# Side-chain changes in a nanobody against a DUF192 domain-containing protein

We start with a nanobody of 115 residues that has no settled position on its target, a DUF192 domain-containing protein. All the structures and binding effects here come from computer prediction, and none from a laboratory test.

Target sequence: MARRRWRDGRGTLGVPGGTGARGTTVPLEIAASYRARTRGLLGRTSLDGAMLLSPANSVHTFGMRIPIDVAYLDRRLTVLSVRTMRPGRLGLPRPRARHVLEAEAGAMAGWGVRAGVRVELTANG

Starting design: QLQLVESGGGLVQAGGSMRLSCAASRNADYLYLGWHRQAPGKQRELVAKIRDGRISYADSVKGRFTISRDNTKNTVYLQMNSLKVEDTAVYYCAAVPVGNNLTYWGQGTQVTVSS

Folding the sequences together gives this model.
Amino acid sequence: MARRRWRDGRGTLGVPGGTGARGTTVPLEIAASYRARTRGLLGRTSLDGAMLLSPANSVHTFGMRIPIDVAYLDRRLTVLSVRTMRPGRLGLPRPRARHVLEAEAGAMAGWGVRAGVRVELTANG
Amino acid sequence: QLQLVESGGGLVQAGGSMRLSCAASRNADYLYLGWHRQAPGKQRELVAKIRDGRISYADSVKGRFTISRDNTKNTVYLQMNSLKVEDTAVYYCAAVPVGNNLTYWGQGTQVTVSS
């Protein structure tokens, strides 16, 4: 049972490739404090990479200016599901989710983030 | 931080009435307050919502259910009349405070309608 304690900042999202393939790495923003998690992507028109909201199990897109991809992660950083959410939508919770990744719509498919994949989240120390 | 606690559920006969309450742990302006329900083996569905001051209902409950809010008590209500067996579900409240990217959900309260 791995418990991760994140702090606001930057890091890297690693997505494993297939057998023998090189994985993908993308920039990561980490929103762990209450203030950062509540802000999320509100008011943004673009995002380079992904944003981690932790802890979190549900987000919404009210007040968002762009559609986003939302990945729900369990405590082991395995993707439970990925959804593309248009602005003005309420996200349903995932009971097993402990973390949420947000990205621009379409980005997670491009990185190979999909149900069953175990991602790597690294904070810049 | 924000916690939502549902109450008021239980067993009721078809045709009866029941009132659910959802108490929020802090005072806030909300973009969204709503009731959702999940029957066994089904996906959670919207029942009633208040969004940007506008009230709306799922077609299956229009005319029977009424959502309301008491700002002085930070409480949202769902009045359910003319209950049917098909209304049996766990009922959850949801809230989105202004300026908040997170959606807050309560733990749910069971409503069971017997024939």
């Amino acid at each position: 049972m791995a418990r991760r304690r994140w702090r606001d900042g930057r890091g890297t999202l690693g997505v494993p490739g297939g057998t023998g393939a090189r994985g993908t790495t993308v920039p990561l923003e980490i929103a762990a404090s209450y203030r950062a998690r509540t802000r999320g992507l509100l008011g943004r028109t673009s995002l380079d990479g992904a944003m981690l909201l932790s802890p979190a199990n549900s987000v919404h897109t009210f007040g968002m200016r762009i559609p986003i991809d939302v990945a729900y992660l369990d405590r082991r950083l395995t993707v439970l599901s990925v959804r593309t959410m248009r602005p003005g939508r309420l996200g349903l919770p995932r009971p097993r989710a402990r973390h949420v990744l947000e990205a621009e719509a379409g980005a997670m498919a491009g990185w190979g983030v999909r149900a069953g994949v175990r991602v790597e989240l690294t904070a810049n120390g | 931080q924000l916690q939502l606690v549902e109450s008021g559920g239980g067993l009721v006969q078809a045709g009866g009435s029941m009132r659910l309450s959802c108490a929020a742990s802090r005072n806030a302006d909300y973009l969204y307050l709503g009731w959702h329900r999940q029957a066994p083996g089904k996906q959670r569905e919207l029942v009633a919502k208040i969004r940007d001051g506008r009230i709306s209902y799922a077609d299956s409950v229009k005319g029977r259910f009424t959502i309301s809010r008491d700002n002085t008590k930070n409480t949202v209500y769902l009045q359910m009349n003319s209950l049917k067996v098909e209304d049996t579900a766990v009922y959850y409240c949801a809230a989105v405070p202004v300026g908040n990217n997170l959606t807050y959900w309560g733990q749910g309260t069971q409503v069971t309608v017997s024939s």

Residues are numbered sequentially along each chain, without an antibody numbering scheme. Each design makes one change to the template, meaning the best design so far, and is compared with it.

## Y32N

We begin in the binder's CDR1 loop with Y32N, and in silico, affinity declines relative to the template. An aromatic ring gives way to a short polar amide, but neither version is placed reliably enough for us to name a lost contact.

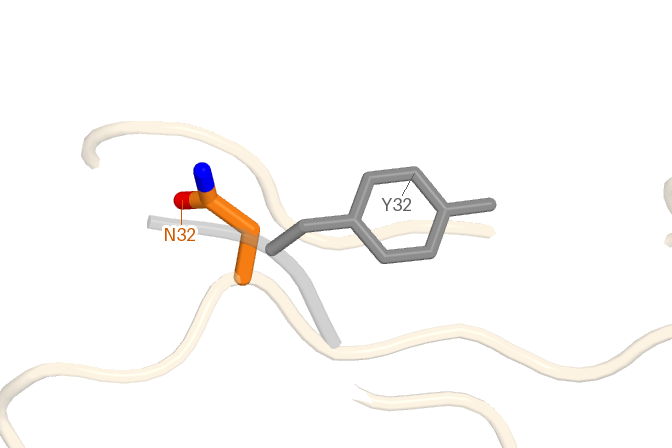
Y32N, with the old binder laid onto the new pose, the old side chain gray and the new one orange; target residues, blue in close-ups, are too distant to be drawn. Throughout, dashed lines are the polar contacts of just the one model drawn; the text goes by what most predictions agree on, which may be fewer bonds.

## G99V

G99V, in the binder's CDR3 loop, is a predicted impairment. Valine adds a branched side chain and restricts a backbone that glycine leaves flexible, though without a dependable pose the cause stays open.

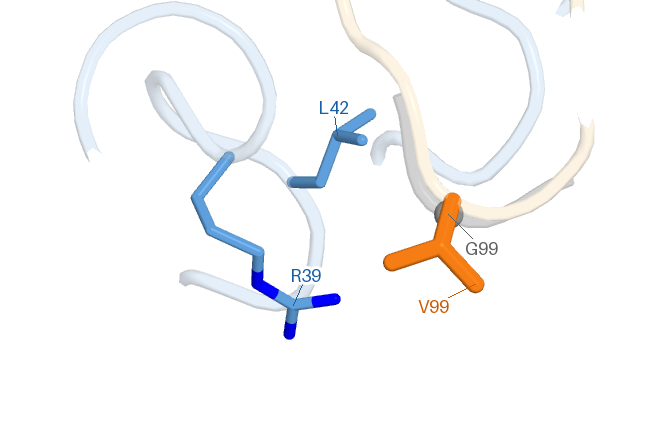
G99V, with target residues Arg39 and Leu42.

## G99F

At the same position, G99F has no expected effect on affinity, and we keep the template. The placement is still uncertain, but if a phenyl ring is tolerated, neither bulk nor the loss of glycine alone seems to explain the valine result.

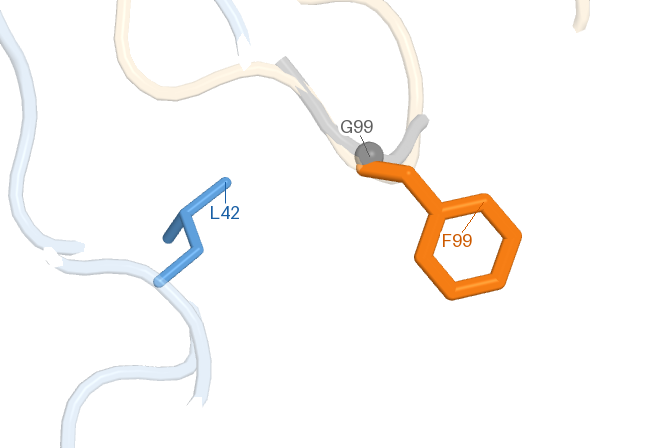
G99F, with target Leu42.

## R26M

With R26M in the binder's CDR1, predicted affinity decreases. Methionine keeps a long, flexible side chain and drops the positive charge. We have no trustworthy contacts to say whether that charge matters.

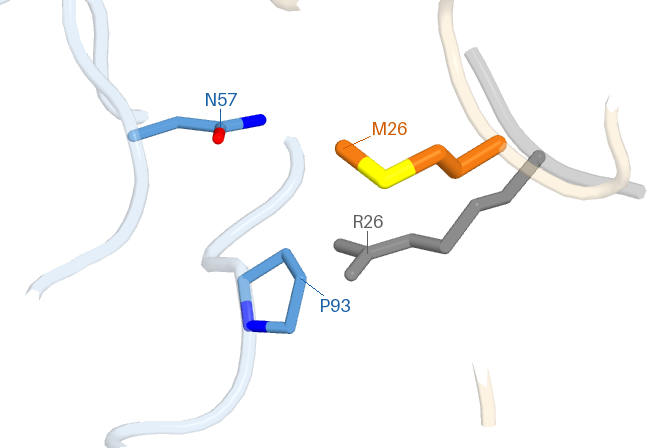
R26M, with the old binder laid onto the new pose and target Asn57 and Pro93 shown.

## L102T

The L102T variant is predicted to bind the target less well. This CDR3 position trades a hydrophobic side chain for a smaller, more polar one. Lost nonpolar surface could matter, but both poses are uncertain.

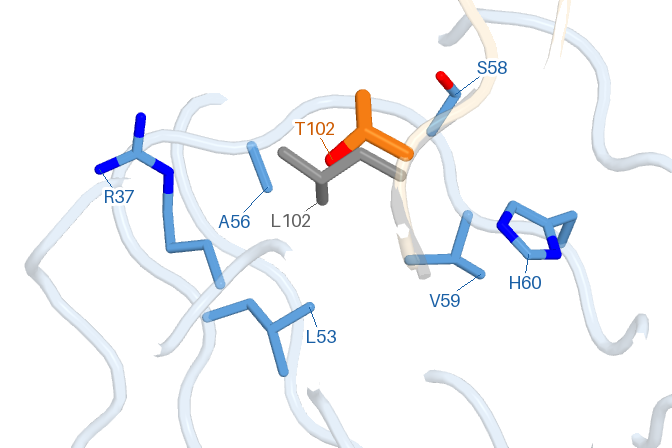
L102T, with target residues including Arg37, Leu53 and His60.

## Y32A

Back in CDR1, the Y32A variant's computed affinity falls below the template's. Alanine removes the ring without adding a polar group, which suggests that asparagine's polarity is not the whole problem at this position. The binder still has no clear placement.

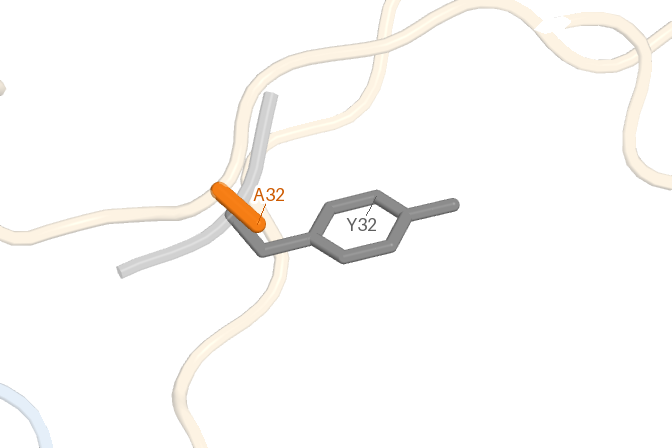
Y32A, with the old binder laid onto the new pose and no target residue near enough to draw.

## L102H

L102H is a probable impairment in the model. Histidine puts a polar ring into CDR3, again with no reliable contacts to inspect. Taken with threonine, it hints that binder position 102 prefers leucine's shape or its oily character.

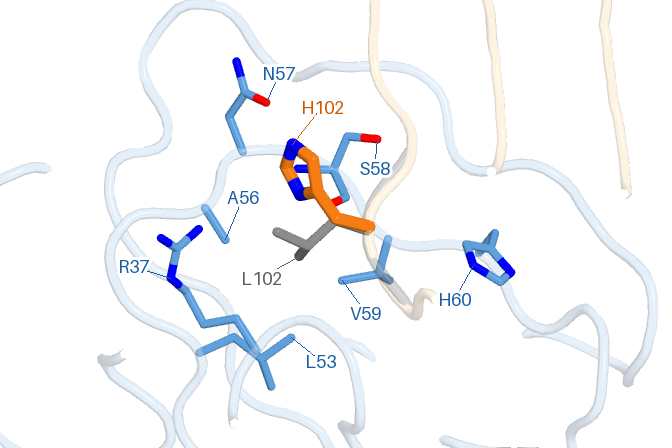
L102H, with target Arg37, Leu53 and Ala56 through His60.

## Y32I

The expected effect of Y32I on affinity is detrimental. Isoleucine is sizeable and hydrophobic, yet it does not stand in for the binder's Tyr32. All three replacements lack the flat ring and its hydroxyl, so we may suspect those matter, although the poses are too doubtful to confirm it.

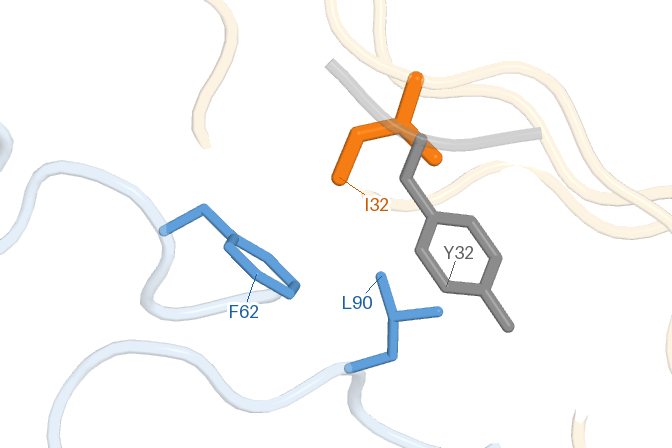
Y32I, with target Phe62 and Leu90.

## N100L

With N100L on the binder, modelled affinity is lower than the template's. A polar amide in CDR3 becomes a hydrocarbon of similar size, and the uncertain placement offers no explanation. Our template is still the starting design.

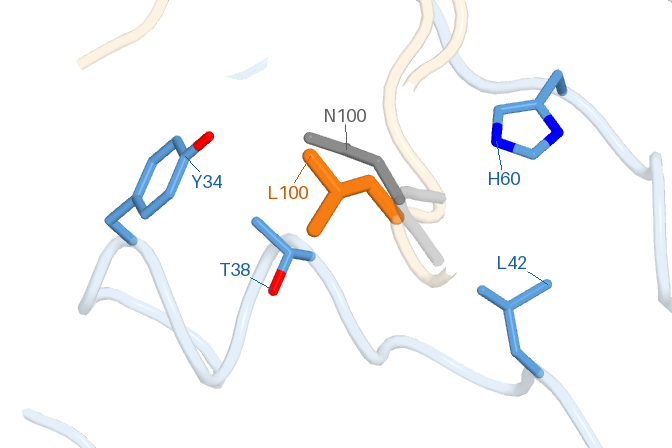
N100L, with target Tyr34, Thr38, Leu42 and His60.

## N101Q

The N101Q variant is predicted to bind better, and it becomes the template. Now we also have a pose we can read. The backbone of the binder's Gln101, in CDR3, hydrogen-bonds to the backbones of target Thr38 and His60. The residue rests against target Gly40 and Leu42, while its side chain hydrogen-bonds to the backbones of target Leu41 and His60 and to target Glu102.

Glutamine carries the same amide as asparagine, one methylene farther out. An amide both donates and accepts hydrogen bonds, and the extra reach plausibly lets it meet these partners together.

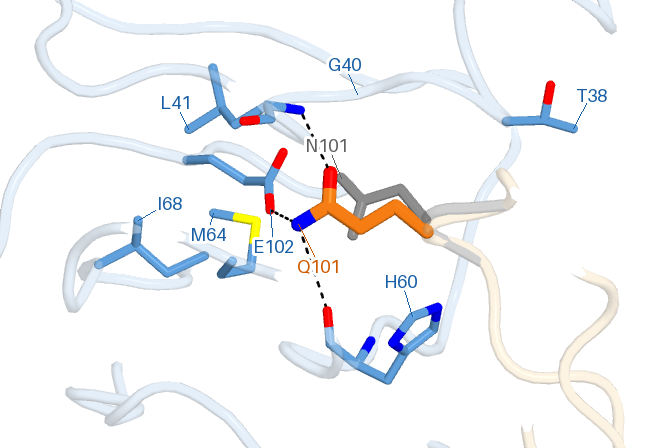
N101Q, with target residues including Thr38, Leu41, His60 and Glu102.

## V96A

In silico, V96A improves affinity by a large margin, and we carry it forward with N101Q. At this CDR3 position, valine and alanine both lie against target His60 and Phe62. The new contact appears elsewhere, between the binder's Gln101 and target Val59. A smaller side chain may let the loop settle more comfortably, though the contacts alone do not account for so large a gain.

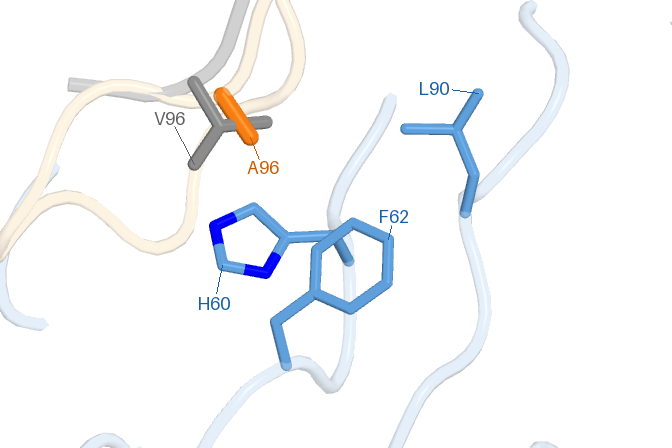
V96A, with target His60, Phe62 and Leu90.

## Q101T

Q101T is a large predicted impairment. Threonine keeps the backbone pairing with target Thr38 and His60, a side-chain bond to the His60 backbone and contact with Leu42, and it now leans on Thr38. But it loses the hydrogen bonds to target Leu41 and Glu102, along with the contacts at Gly40 and Val59. Like asparagine, it seems too short to span this site.

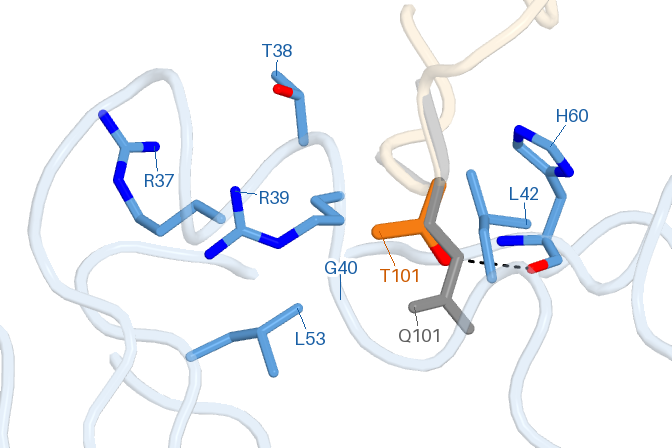
Q101T, with target residues including Thr38, Gly40, Leu42 and His60.

## R51I

Moving to CDR2, we find no expected effect on affinity from R51I, so the template stays. The binder's Arg51 touches target Phe62 and Gly88 and hydrogen-bonds to the Gly88 backbone, whereas isoleucine keeps only Phe62. The binder's Ala96 also loses contact with target Phe62, and its Gln101 with target Val59. Evidently some contacts can go at little net cost.

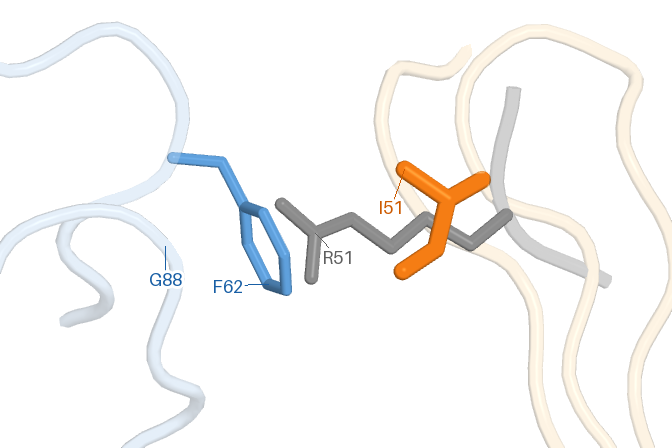
R51I, with target Phe62 and Gly88.

## R51E

With R51E on the binder, predicted affinity roughly matches the template's. Glutamate also stays against target Phe62 and lets go of Gly88. Since this change reverses the charge, we can infer that electrostatics counts for little here.

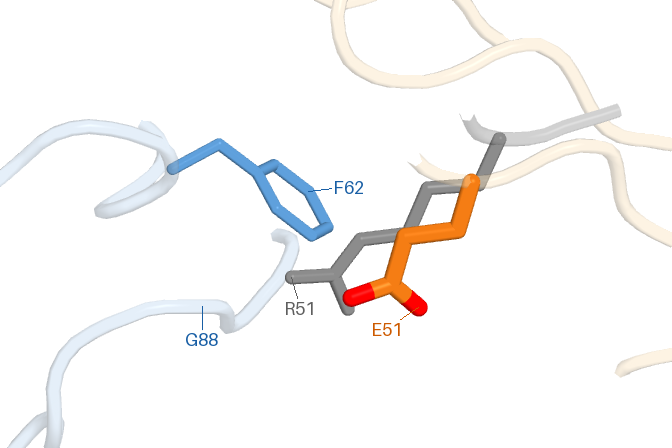
R51E, with target Phe62 and Gly88.

## R51Y

The R51Y variant is expected to bind about as well as the template. Tyrosine meets target Phe62 and loses Gly88, with no apparent reward for bringing two aromatic residues together. Arg51 stays in the binder, although four very different side chains serve about equally.

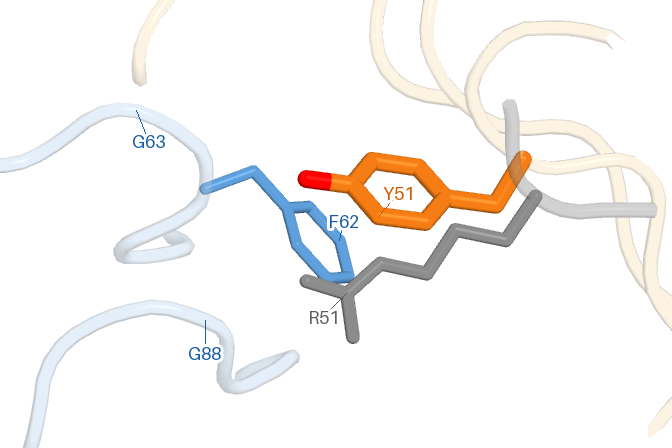
R51Y, with target Phe62, Gly63 and Gly88.

## L102Y

The L102Y variant's computed affinity drops far below the template's. In the template, the binder's Leu102 nestles against Arg37 and Thr38 in a target helix, where it can cover the nonpolar parts of those polar residues. With tyrosine, the binder no longer has a dependable pose. The long, rigid ring may not fit, and like threonine and histidine before it, tyrosine brings a polar group where leucine has none.

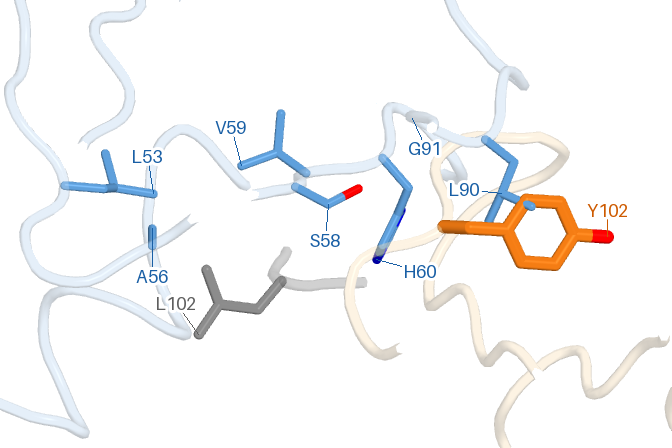
L102Y laid onto the earlier design's pose, with target residues including Leu53, Val59, His60 and Leu90.

## Q101K

Q101K is a severe impairment in the prediction. Lysine preserves the backbone pairing with target Thr38 and His60, the side-chain bond to the His60 backbone and the contacts with Gly40 and Leu42. It even reaches target Met64 and forms a salt bridge with target Glu102 in place of the hydrogen bond. However, the bond to the target's Leu41 backbone goes, as does the Val59 contact.

Lysine's tip cannot accept a hydrogen bond, and its charge is costly to remove from water. So this site appears to need the neutral amide as well as the length.

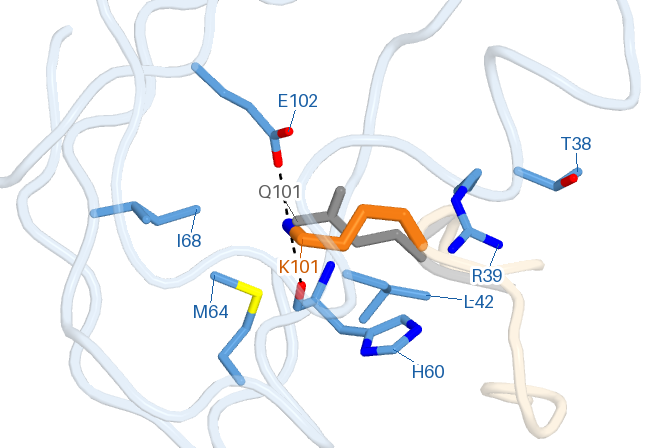
Q101K, with target residues including Leu42, His60, Met64 and Glu102.

## T103A

The predicted effect of T103A on affinity is beneficial, and we keep it. In CDR3, the binder's Thr103 pairs backbone to backbone with target Ser58, touches Ser58 and Leu90, and hydrogen-bonds to the backbones of Val59 and His60. Alanine retains the backbone pairing and sits against target Ser58 and Val59. Elsewhere, the binder's Arg44 loses contact with target Pro93, and its Gln101 with target Val59.

Notice that the design gives up hydrogen bonds, so the contacts do not readily explain the gain. Perhaps a small side chain lets the two backbones pair with less strain.

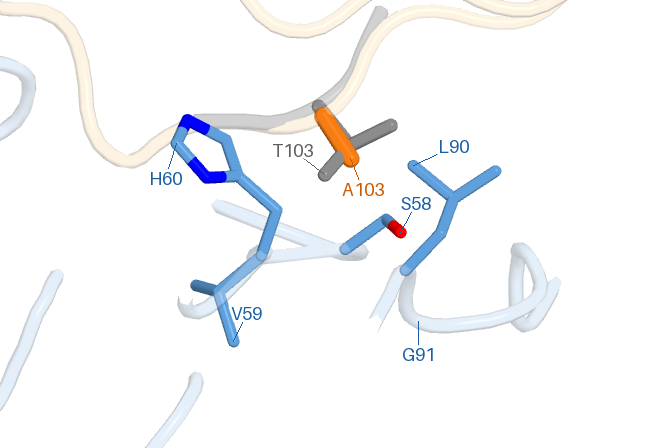
T103A, with target Ser58, Val59, His60, Leu90 and Gly91.

## V96A, N101Q and T103A together

The best design overall carries V96A, N101Q and T103A, all in CDR3. It is predicted to bind far better than the starting design, and its interface is modelled with confidence.

Final design: QLQLVESGGGLVQAGGSMRLSCAASRNADYLYLGWHRQAPGKQRELVAKIRDGRISYADSVKGRFTISRDNTKNTVYLQMNSLKVEDTAVYYCAAAPVGNQLAYWGQGTQVTVSS

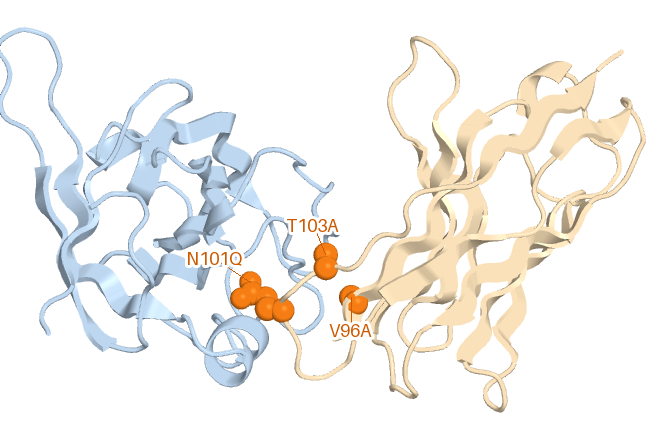
The whole final complex, with the target pale blue, the binder pale orange and the side chains changed by V96A, N101Q and T103A as orange spheres.

## What this target wants from a binder

The predictions favor a CDR3 that pairs its backbone with target Thr38, Ser58 and His60. At binder position 101 they favor glutamine, whose neutral amide reaches target Glu102 and the backbones of Leu41 and His60. Beside it they favor leucine at binder position 102, against the target helix, and the small side chain of alanine at binder positions 96 and 103.

Around that core, the binder's Tyr32 lies against target Phe62 and Leu90, and it is preferred to each replacement tried in the starting design. The binder's framework Trp105 meets target Leu90, Leu92 and Pro93, though no change tests its contribution. Binder position 51 accepts charged, aliphatic and aromatic side chains alike.

On the weaker evidence of designs without a clear pose, the predictions discourage R26M, G99V and N100L. More clearly, they argue against a shorter side chain or a lysine at binder position 101, polar or aromatic replacements for the binder's Leu102, and the branched valine and threonine at binder positions 96 and 103, even where such a choice offers an extra hydrogen bond or a salt bridge.